Interviewer: The target is a TIGR00725 family protein: MRYVAVVGSGECSPEIGSLAYEVGKELARRNAVVLCGGRGGVMAEVARGVREEGGVVIGILPGTSRTEGNPHLSFSLPTGLGEARNAVIACAADVLIAVGGGYGTLSEVALALKRGKKVIGLAFSFPDVPGVIPASTPAEAVDLAFSP

The starting design is an 82-residue minibinder: HRHLSSDERIDRLQRAFDRLAPLMGEPSRDRLRAAIEALRRLFRQNGPDSELARFVLGLMRMMTRILQGEDVDLDELMREAR

The two are predicted to dock like this:
Amino acid sequence: MRYVAVVGSGECSPEIGSLAYEVGKELARRNAVVLCGGRGGVMAEVARGVREEGGVVIGILPGTSRTEGNPHLSFSLPTGLGEARNAVIACAADVLIAVGGGYGTLSEVALALKRGKKVIGLAFSFPDVPGVIPASTPAEAVDLAFSP
Amino acid sequence: HRHLSSDERIDRLQRAFDRLAPLMGEPSRDRLRAAIEALRRLFRQNGPDSELARFVLGLMRMMTRILQGEDVDLDELMREAR
């Protein structure tokens, strides 16, 4: 079973949101288990895409209440770790897809790269980060996530 | 030892929670309650020995040890859960 983290900002443009939504649908079609931070923006849009395709998405939440999660999560796991829950996400995933994002997303990318995880960038805001594999479309990002 | 059924594993987790809950603050109880509920659904849908159920159990163990202030090797815990 493949565990794929999808990371991005808790607020995003409709364009970035559409990319996250399509990534979620593609991952669900591949029977990936999707991990996310469980909040809004990219996290909500990827969860929506996963659920519309009948897939599984786990929200690893920063706070202490599962009611803080977006409505599309299959499972909500509150941690109370705040931003430190990003280390849990980076550790638990087999591969990470970064969609757009800001410094919070960049920190998750860095944590995953440090652990030797494959990281794929889709419209990623920091394209020059060494080790990030660029993708031009949601389908390509998911193909790369499943590549050897 | 015999293999535990889904219901037996859930009951053991619930009993462990019931013993610890009076010693825990409200935020810690809410986190553990949510995780136990997630495991109940996973055990019913996928079975107790499924890879997904073991993965979620590993996340619960990780969170519990962090909350107890233990020095946790996250990579080791996730490898053991997989």

Where do they meet?

Designer: The binder's helix 2 lies along target residues Ser74 to Thr79, beside Thr64 and Arg66. Helix 3 covers a largely nonpolar target surface including Leu35, Ile58, Leu77 and Leu81, while helix 4 and the tail reach the target's Cys91, Asp94 and Arg115. All structures and outcomes here come from computation, and none from experiment.

Interviewer: Call the best design so far the template. I only have budget for variants that improve binding. Does changing the binder's leucine 42 to isoleucine qualify?

Designer: Leu42, in helix 2, rests against target Phe75. The replacement qualifies: predicted binding goes up, and this becomes the template. Ile42 touches the same ring, while binder Leu52 loses target Met1. The differently branched side chain may fit better, though the contacts don't explain the gain.

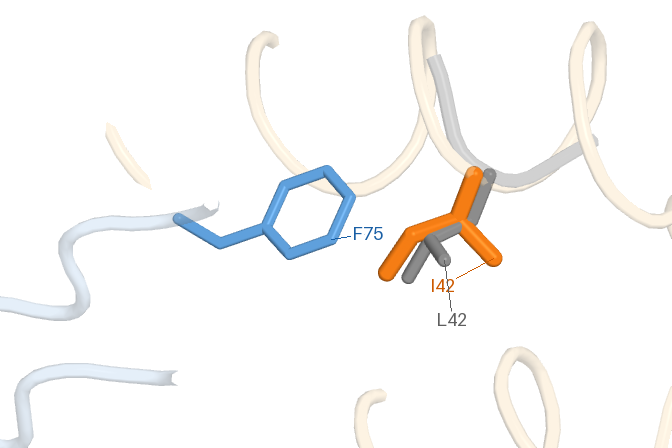
Leucine 42 to isoleucine beside target Phe75, with the old side chain gray, the new one orange and target residues blue. Only one of the repeated predictions is pictured each time, with dashes for its possible hydrogen bonds; some don't hold up in repeat predictions, and the text doesn't count them.

Interviewer: Predict the consequence of arginine 31 to phenylalanine for target engagement.

Designer: Arg31, also in helix 2, lies against target Pro78 and Thr79. Stronger engagement is predicted, so the replacement is kept. Phe31 meets target Leu77 and Pro78, and binder Ala34 also reaches that leucine, although helix 4 loses contacts. An aromatic ring plausibly suits this nonpolar patch, at least in this template.

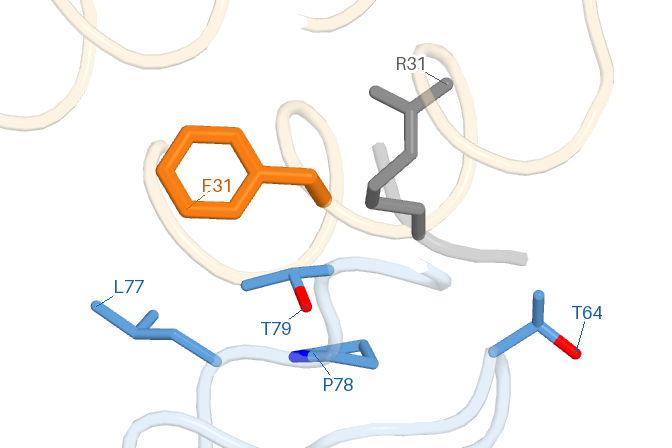
Arginine 31 to phenylalanine, with target Thr64, Leu77, Pro78 and Thr79.

Interviewer: Characterise the effect of arginine 41 to glutamate.

Designer: From helix 2, Arg41 hydrogen-bonds to the backbone of target Ser74 and leans on Phe75. The computed effect is neutral, so the template stays. Glu41 gives up the bond but still touches the ring, which suggests the bond is dispensable.

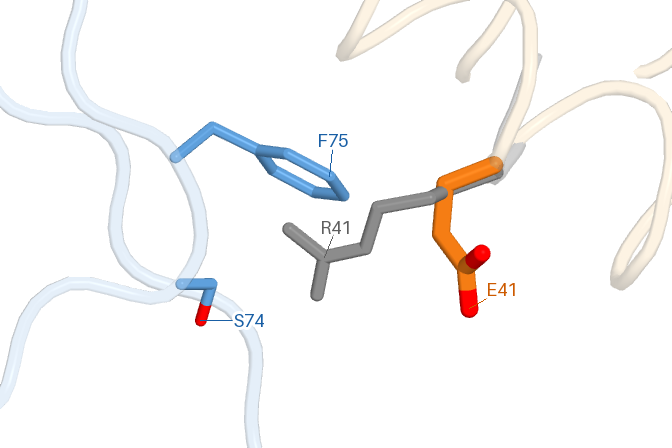
Arginine 41 to glutamate beside target Ser74 and Phe75.

Interviewer: Does alanine 38 to glycine compromise recognition?

Designer: Ala38 sets its methyl group against target Phe75. Yes, predicted recognition is severely compromised, and alanine stays. The variant cannot be placed reliably on the target. Glycine removes the methyl and tends to loosen helices, and either could be responsible.

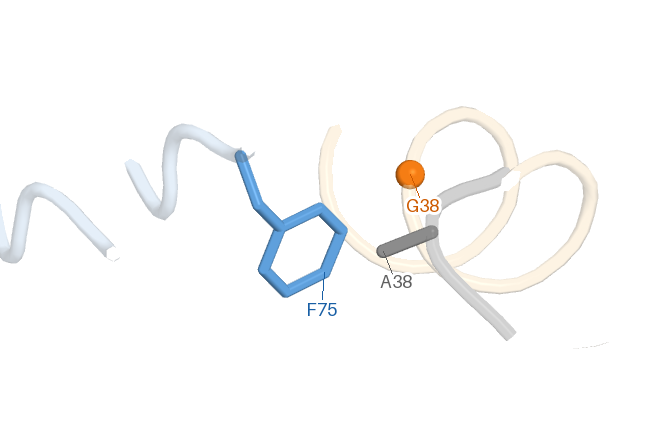
Alanine 38 to glycine beside target Phe75.

Interviewer: Does arginine 41 to tyrosine, together with phenylalanine 55 to methionine, earn a place in my budget?

Designer: Arg41 contacts target Ser74 and Phe75, and Phe55, in helix 3, nestles among target Tyr3, Leu35, Ile58 and Ala92. It doesn't; modelled binding goes down. Tyr41 loses the backbone bond, and Met55 no longer reaches target Ile58. Since glutamate was tolerated at 41, I suspect the slimmer methionine fills its site less well, but neither replacement is isolated.

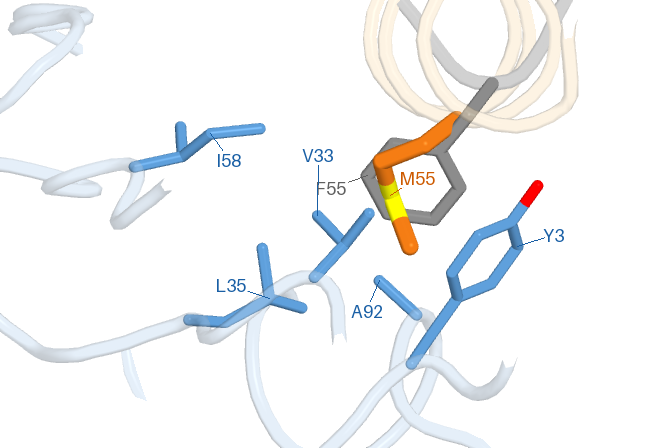
Phenylalanine 55 to methionine among target Tyr3, Val33, Leu35, Ile58 and Ala92.

Interviewer: What do you expect from leucine 67 to histidine with leucine 74 to methionine?

Designer: Leu67, in helix 3, touches target Leu81, while Leu74, in helix 4, has no consistent partner. I expect stronger engagement, and both enter the template. His67 hydrogen-bonds to the backbone of target Thr79, and Met74 reaches target Cys91. Binder Asp75 and Met78 also regain target Arg115 and Ala92, respectively. The new bond, a better seated helix 4, or both could account for it.

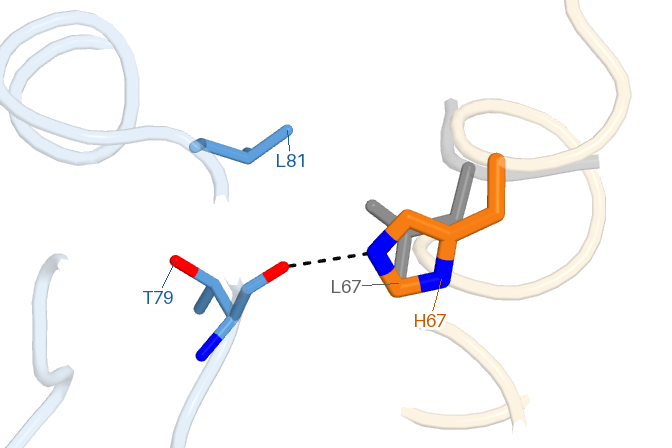
Leucine 67 to histidine beside target Thr79 and Leu81.

Interviewer: How would you characterise aspartate 75 to glutamine?

Designer: Asp75 forms a salt bridge from helix 4 to target Arg115. Neutral: predicted binding is unaltered, and so is the template. Gln75 hydrogen-bonds to that arginine's backbone and touches target Lys117, perhaps making up for the lost charge pair.

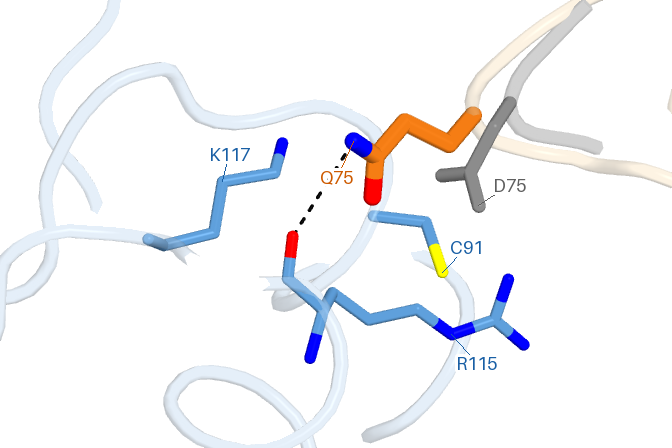
Aspartate 75 to glutamine, with target Cys91, Arg115 and Lys117.

Interviewer: Is recognition compromised by phenylalanine 31 to tyrosine?

Designer: Phe31 now spans target Leu77, Pro78 and Thr79. Yes, modelled recognition falls sharply, so phenylalanine remains. Tyr31 holds only the proline, and binder Ala34 loses target Leu77. The added hydroxyl may find no room or bonding partner, displacing the ring.

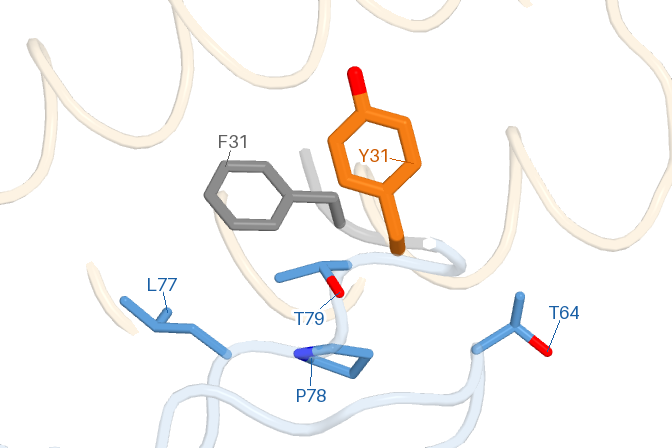
Phenylalanine 31 to tyrosine, with target Thr64, Leu77, Pro78 and Thr79.

Interviewer: Would alanine 34 to proline qualify for my budget?

Designer: Ala34 sits within helix 2, against target Arg66, Leu77 and Pro78. It wouldn't; predicted binding drops steeply. Both Pro34 and binder Phe31 lose target Leu77, and binder Phe55 loses target Ile58. Proline cannot donate a backbone hydrogen bond, so it probably distorts the helix and shifts the binder.

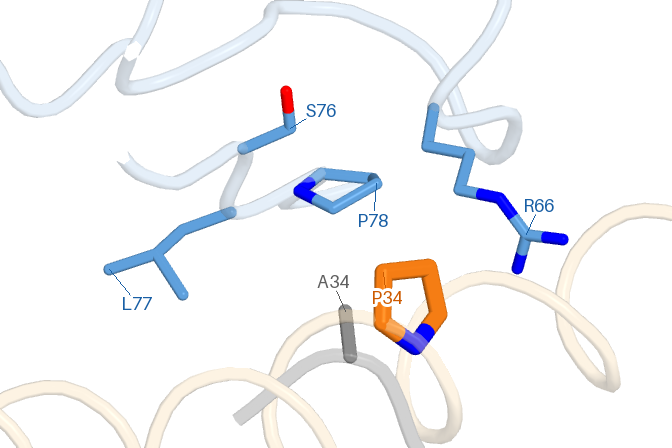
Alanine 34 to proline among target Arg66, Ser76, Leu77 and Pro78.

Interviewer: Predict engagement for arginine 41 to glutamine plus leucine 59 to phenylalanine.

Designer: Arg41 meets target Ser74 and Phe75, while Leu59, in helix 3, only grazes target Ile60, Leu77, Val88 and Ala92. Weaker engagement is predicted, and neither is kept. Gln41 loses the backbone bond. Phe59 presses on target Leu77, Thr79 and Val88, but binder Phe31 comes away from its whole patch. The new ring may crowd it out, though the paired replacement leaves that uncertain.

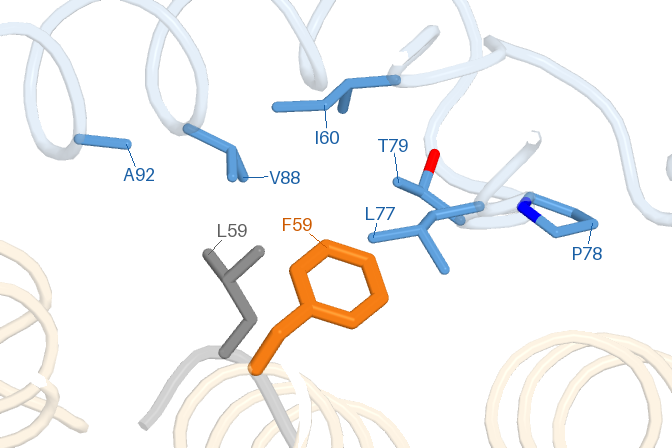
Leucine 59 to phenylalanine among target Ile60, Leu77, Pro78, Thr79, Val88 and Ala92.

Interviewer: What is the effect of glutamate 37 to tyrosine?

Designer: Glu37, in helix 2, makes a salt bridge with target Arg66. Computed binding is about the same, and the template stands. Tyr37 lies against that arginine instead, so packing may substitute for the charge attraction.

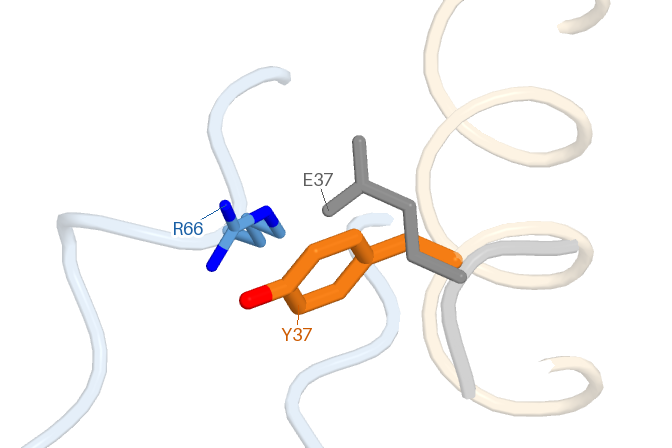
Glutamate 37 to tyrosine beside target Arg66.

Interviewer: Does methionine 63 to aspartate compromise recognition?

Designer: Met63 extends from helix 3 onto target Thr79 and Leu81. Yes, the predicted damage is large, and methionine stays. No dependable bound arrangement emerges. A short, charged side chain would probably lose the packing and be costly to bury beside leucine.

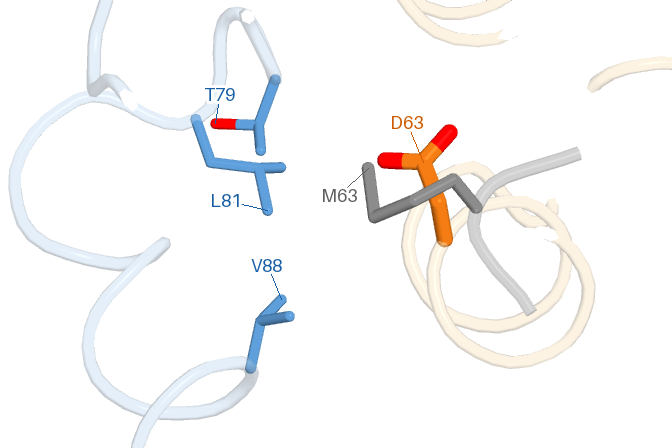
Methionine 63 to aspartate, with target Thr79, Leu81 and Val88.

Interviewer: Should my budget cover aspartate 30 to leucine combined with phenylalanine 31 to asparagine?

Designer: Asp30, in helix 2, touches target Thr64, and Phe31 covers target Leu77 through Thr79. No, expected binding goes far down. Leu30 keeps the same partner, while Asn31 bonds to the backbone of target Thr79 but loses Leu77. A small polar side chain may cover this patch poorly, although Leu30 could share the blame.

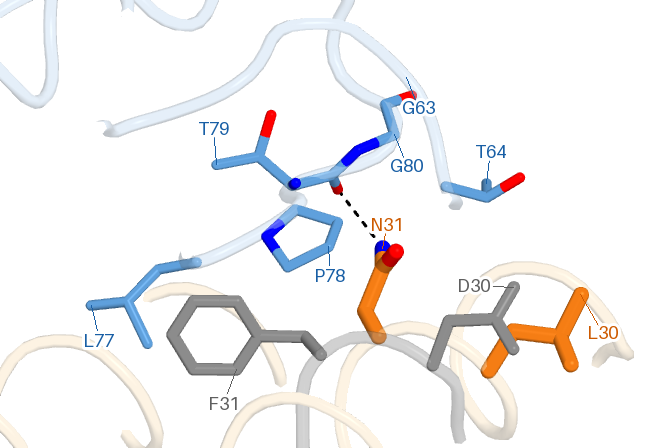
Phenylalanine 31 to asparagine and aspartate 30 to leucine, near target Thr64, Leu77, Pro78 and Thr79.

Interviewer: What follows for engagement from histidine 67 to methionine?

Designer: His67 bonds to the backbone of target Thr79. Modelled engagement is weaker, so histidine is retained. Met67 touches the threonine without bonding, and binder Ile66 loses target Leu81. That suggests the hydrogen bond is useful, without revealing what Met74 contributes.

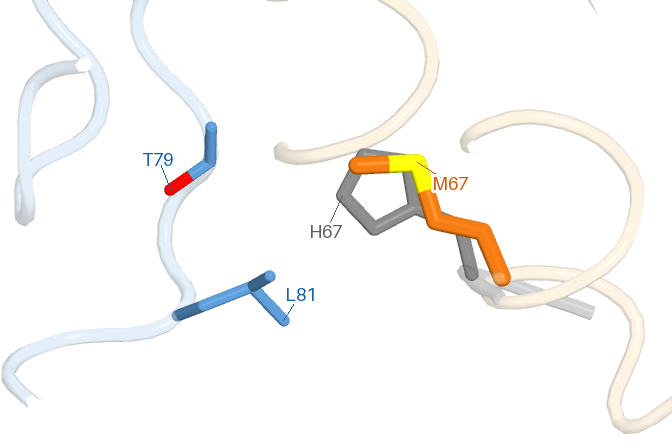
Histidine 67 to methionine beside target Thr79 and Leu81.

Interviewer: Characterise phenylalanine 31 to arginine, which restores the starting residue.

Designer: Phe31 rests on target Leu77, Pro78 and Thr79. The prediction is neutral, and the template keeps phenylalanine. Arg31 holds the proline and threonine, while binder Val56 picks up target Leu77. Phenylalanine's earlier advantage therefore seems to depend on the rest of the binder. Arginine's long, flexible stem may offer packing that asparagine cannot, while avoiding tyrosine's rigid bulk.

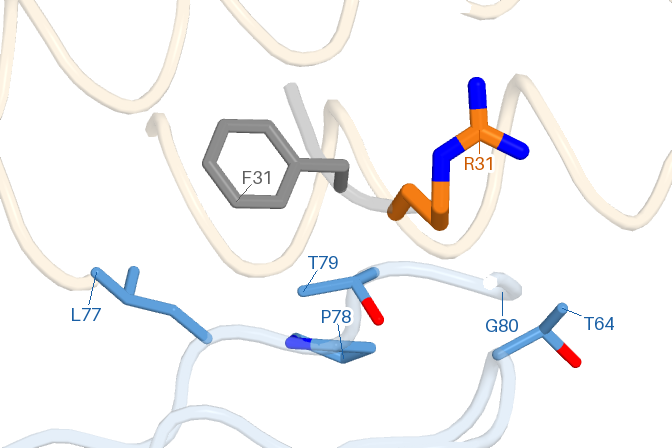
Phenylalanine 31 to arginine, with target Thr64, Leu77, Pro78, Thr79 and Gly80.

Interviewer: Does glutamate 37 to glutamine impair recognition?

Designer: Glu37 pairs with target Arg66. No, predicted recognition is unaffected, and the template is unchanged. Gln37 hydrogen-bonds to the same arginine. As with tyrosine, the negative charge appears optional.

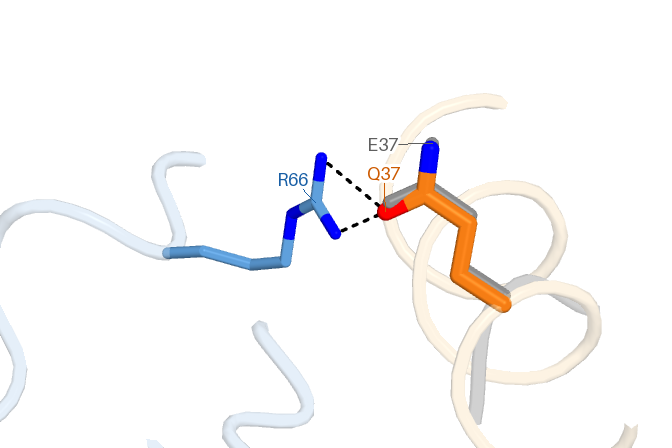
Glutamate 37 to glutamine beside target Arg66.

Interviewer: Does arginine 82 to tyrosine qualify as an improvement?

Designer: Arg82, at the binder's tail, bonds to the backbone of target Met1, touches Tyr3 and forms a salt bridge with Asp94. It doesn't; computed binding is flat, so arginine stays. Tyr82 makes no lasting contact with the target. Perhaps interactions at a mobile chain end contribute little.

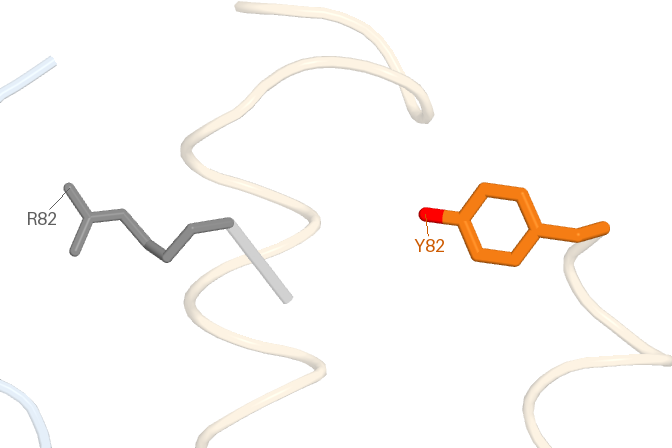
Arginine 82 to tyrosine, with the old binder laid onto the new pose and no target residue near enough to draw.

Interviewer: Predict the consequence of aspartate 75 to tyrosine.

Designer: Asp75 pairs with target Arg115. I expect no change in engagement, and aspartate remains. Tyr75 lies against target Cys91, Arg115 and Lys117, and binder Met74 gains target Val88. Added packing apparently offsets the salt bridge without surpassing it.

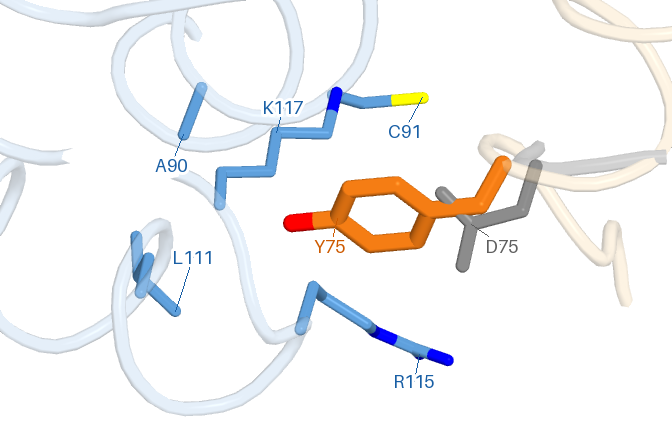
Aspartate 75 to tyrosine among target Ala90, Cys91, Leu111, Arg115 and Lys117.

Interviewer: Which variant comes out best overall?

Designer: The one carrying Phe31, Ile42, His67 and Met74. Its predicted binding is far better than the starting design's, and its interface is modelled with confidence: HRHLSSDERIDRLQRAFDRLAPLMGEPSRDFLRAAIEALRRIFRQNGPDSELARFVLGLMRMMTRIHQGEDVDMDELMREAR

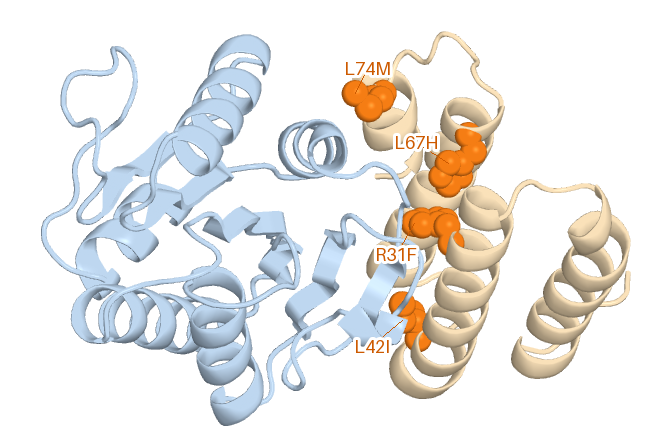
The whole final complex, with the target pale blue, the binder pale orange and side chains that differ from the start as orange spheres.

Interviewer: So what does this target want from a binder?

Designer: The predictions favour close nonpolar packing along the target's Phe75 to Leu81 stretch. On the binder's helix 2, that means small, helix-forming alanines at 34 and 38, isoleucine at 42, and phenylalanine at 31, although arginine does about as well there in the final template. On helix 3, they favour methionine at 63 and a histidine at 67 that can bond to the target's backbone. Binder Phe55, Leu59 and Met74 also belong to the preferred set, on evidence from paired replacements only.

The charged binder positions 37, 41, 75 and 82 each tolerate replacement, with no predicted gain. What the predictions disfavour is glycine or proline where helix 2 meets the target, aspartate at 63, methionine at 67, tyrosine at 31, and possibly a small polar residue at 31 or extra bulk at 59.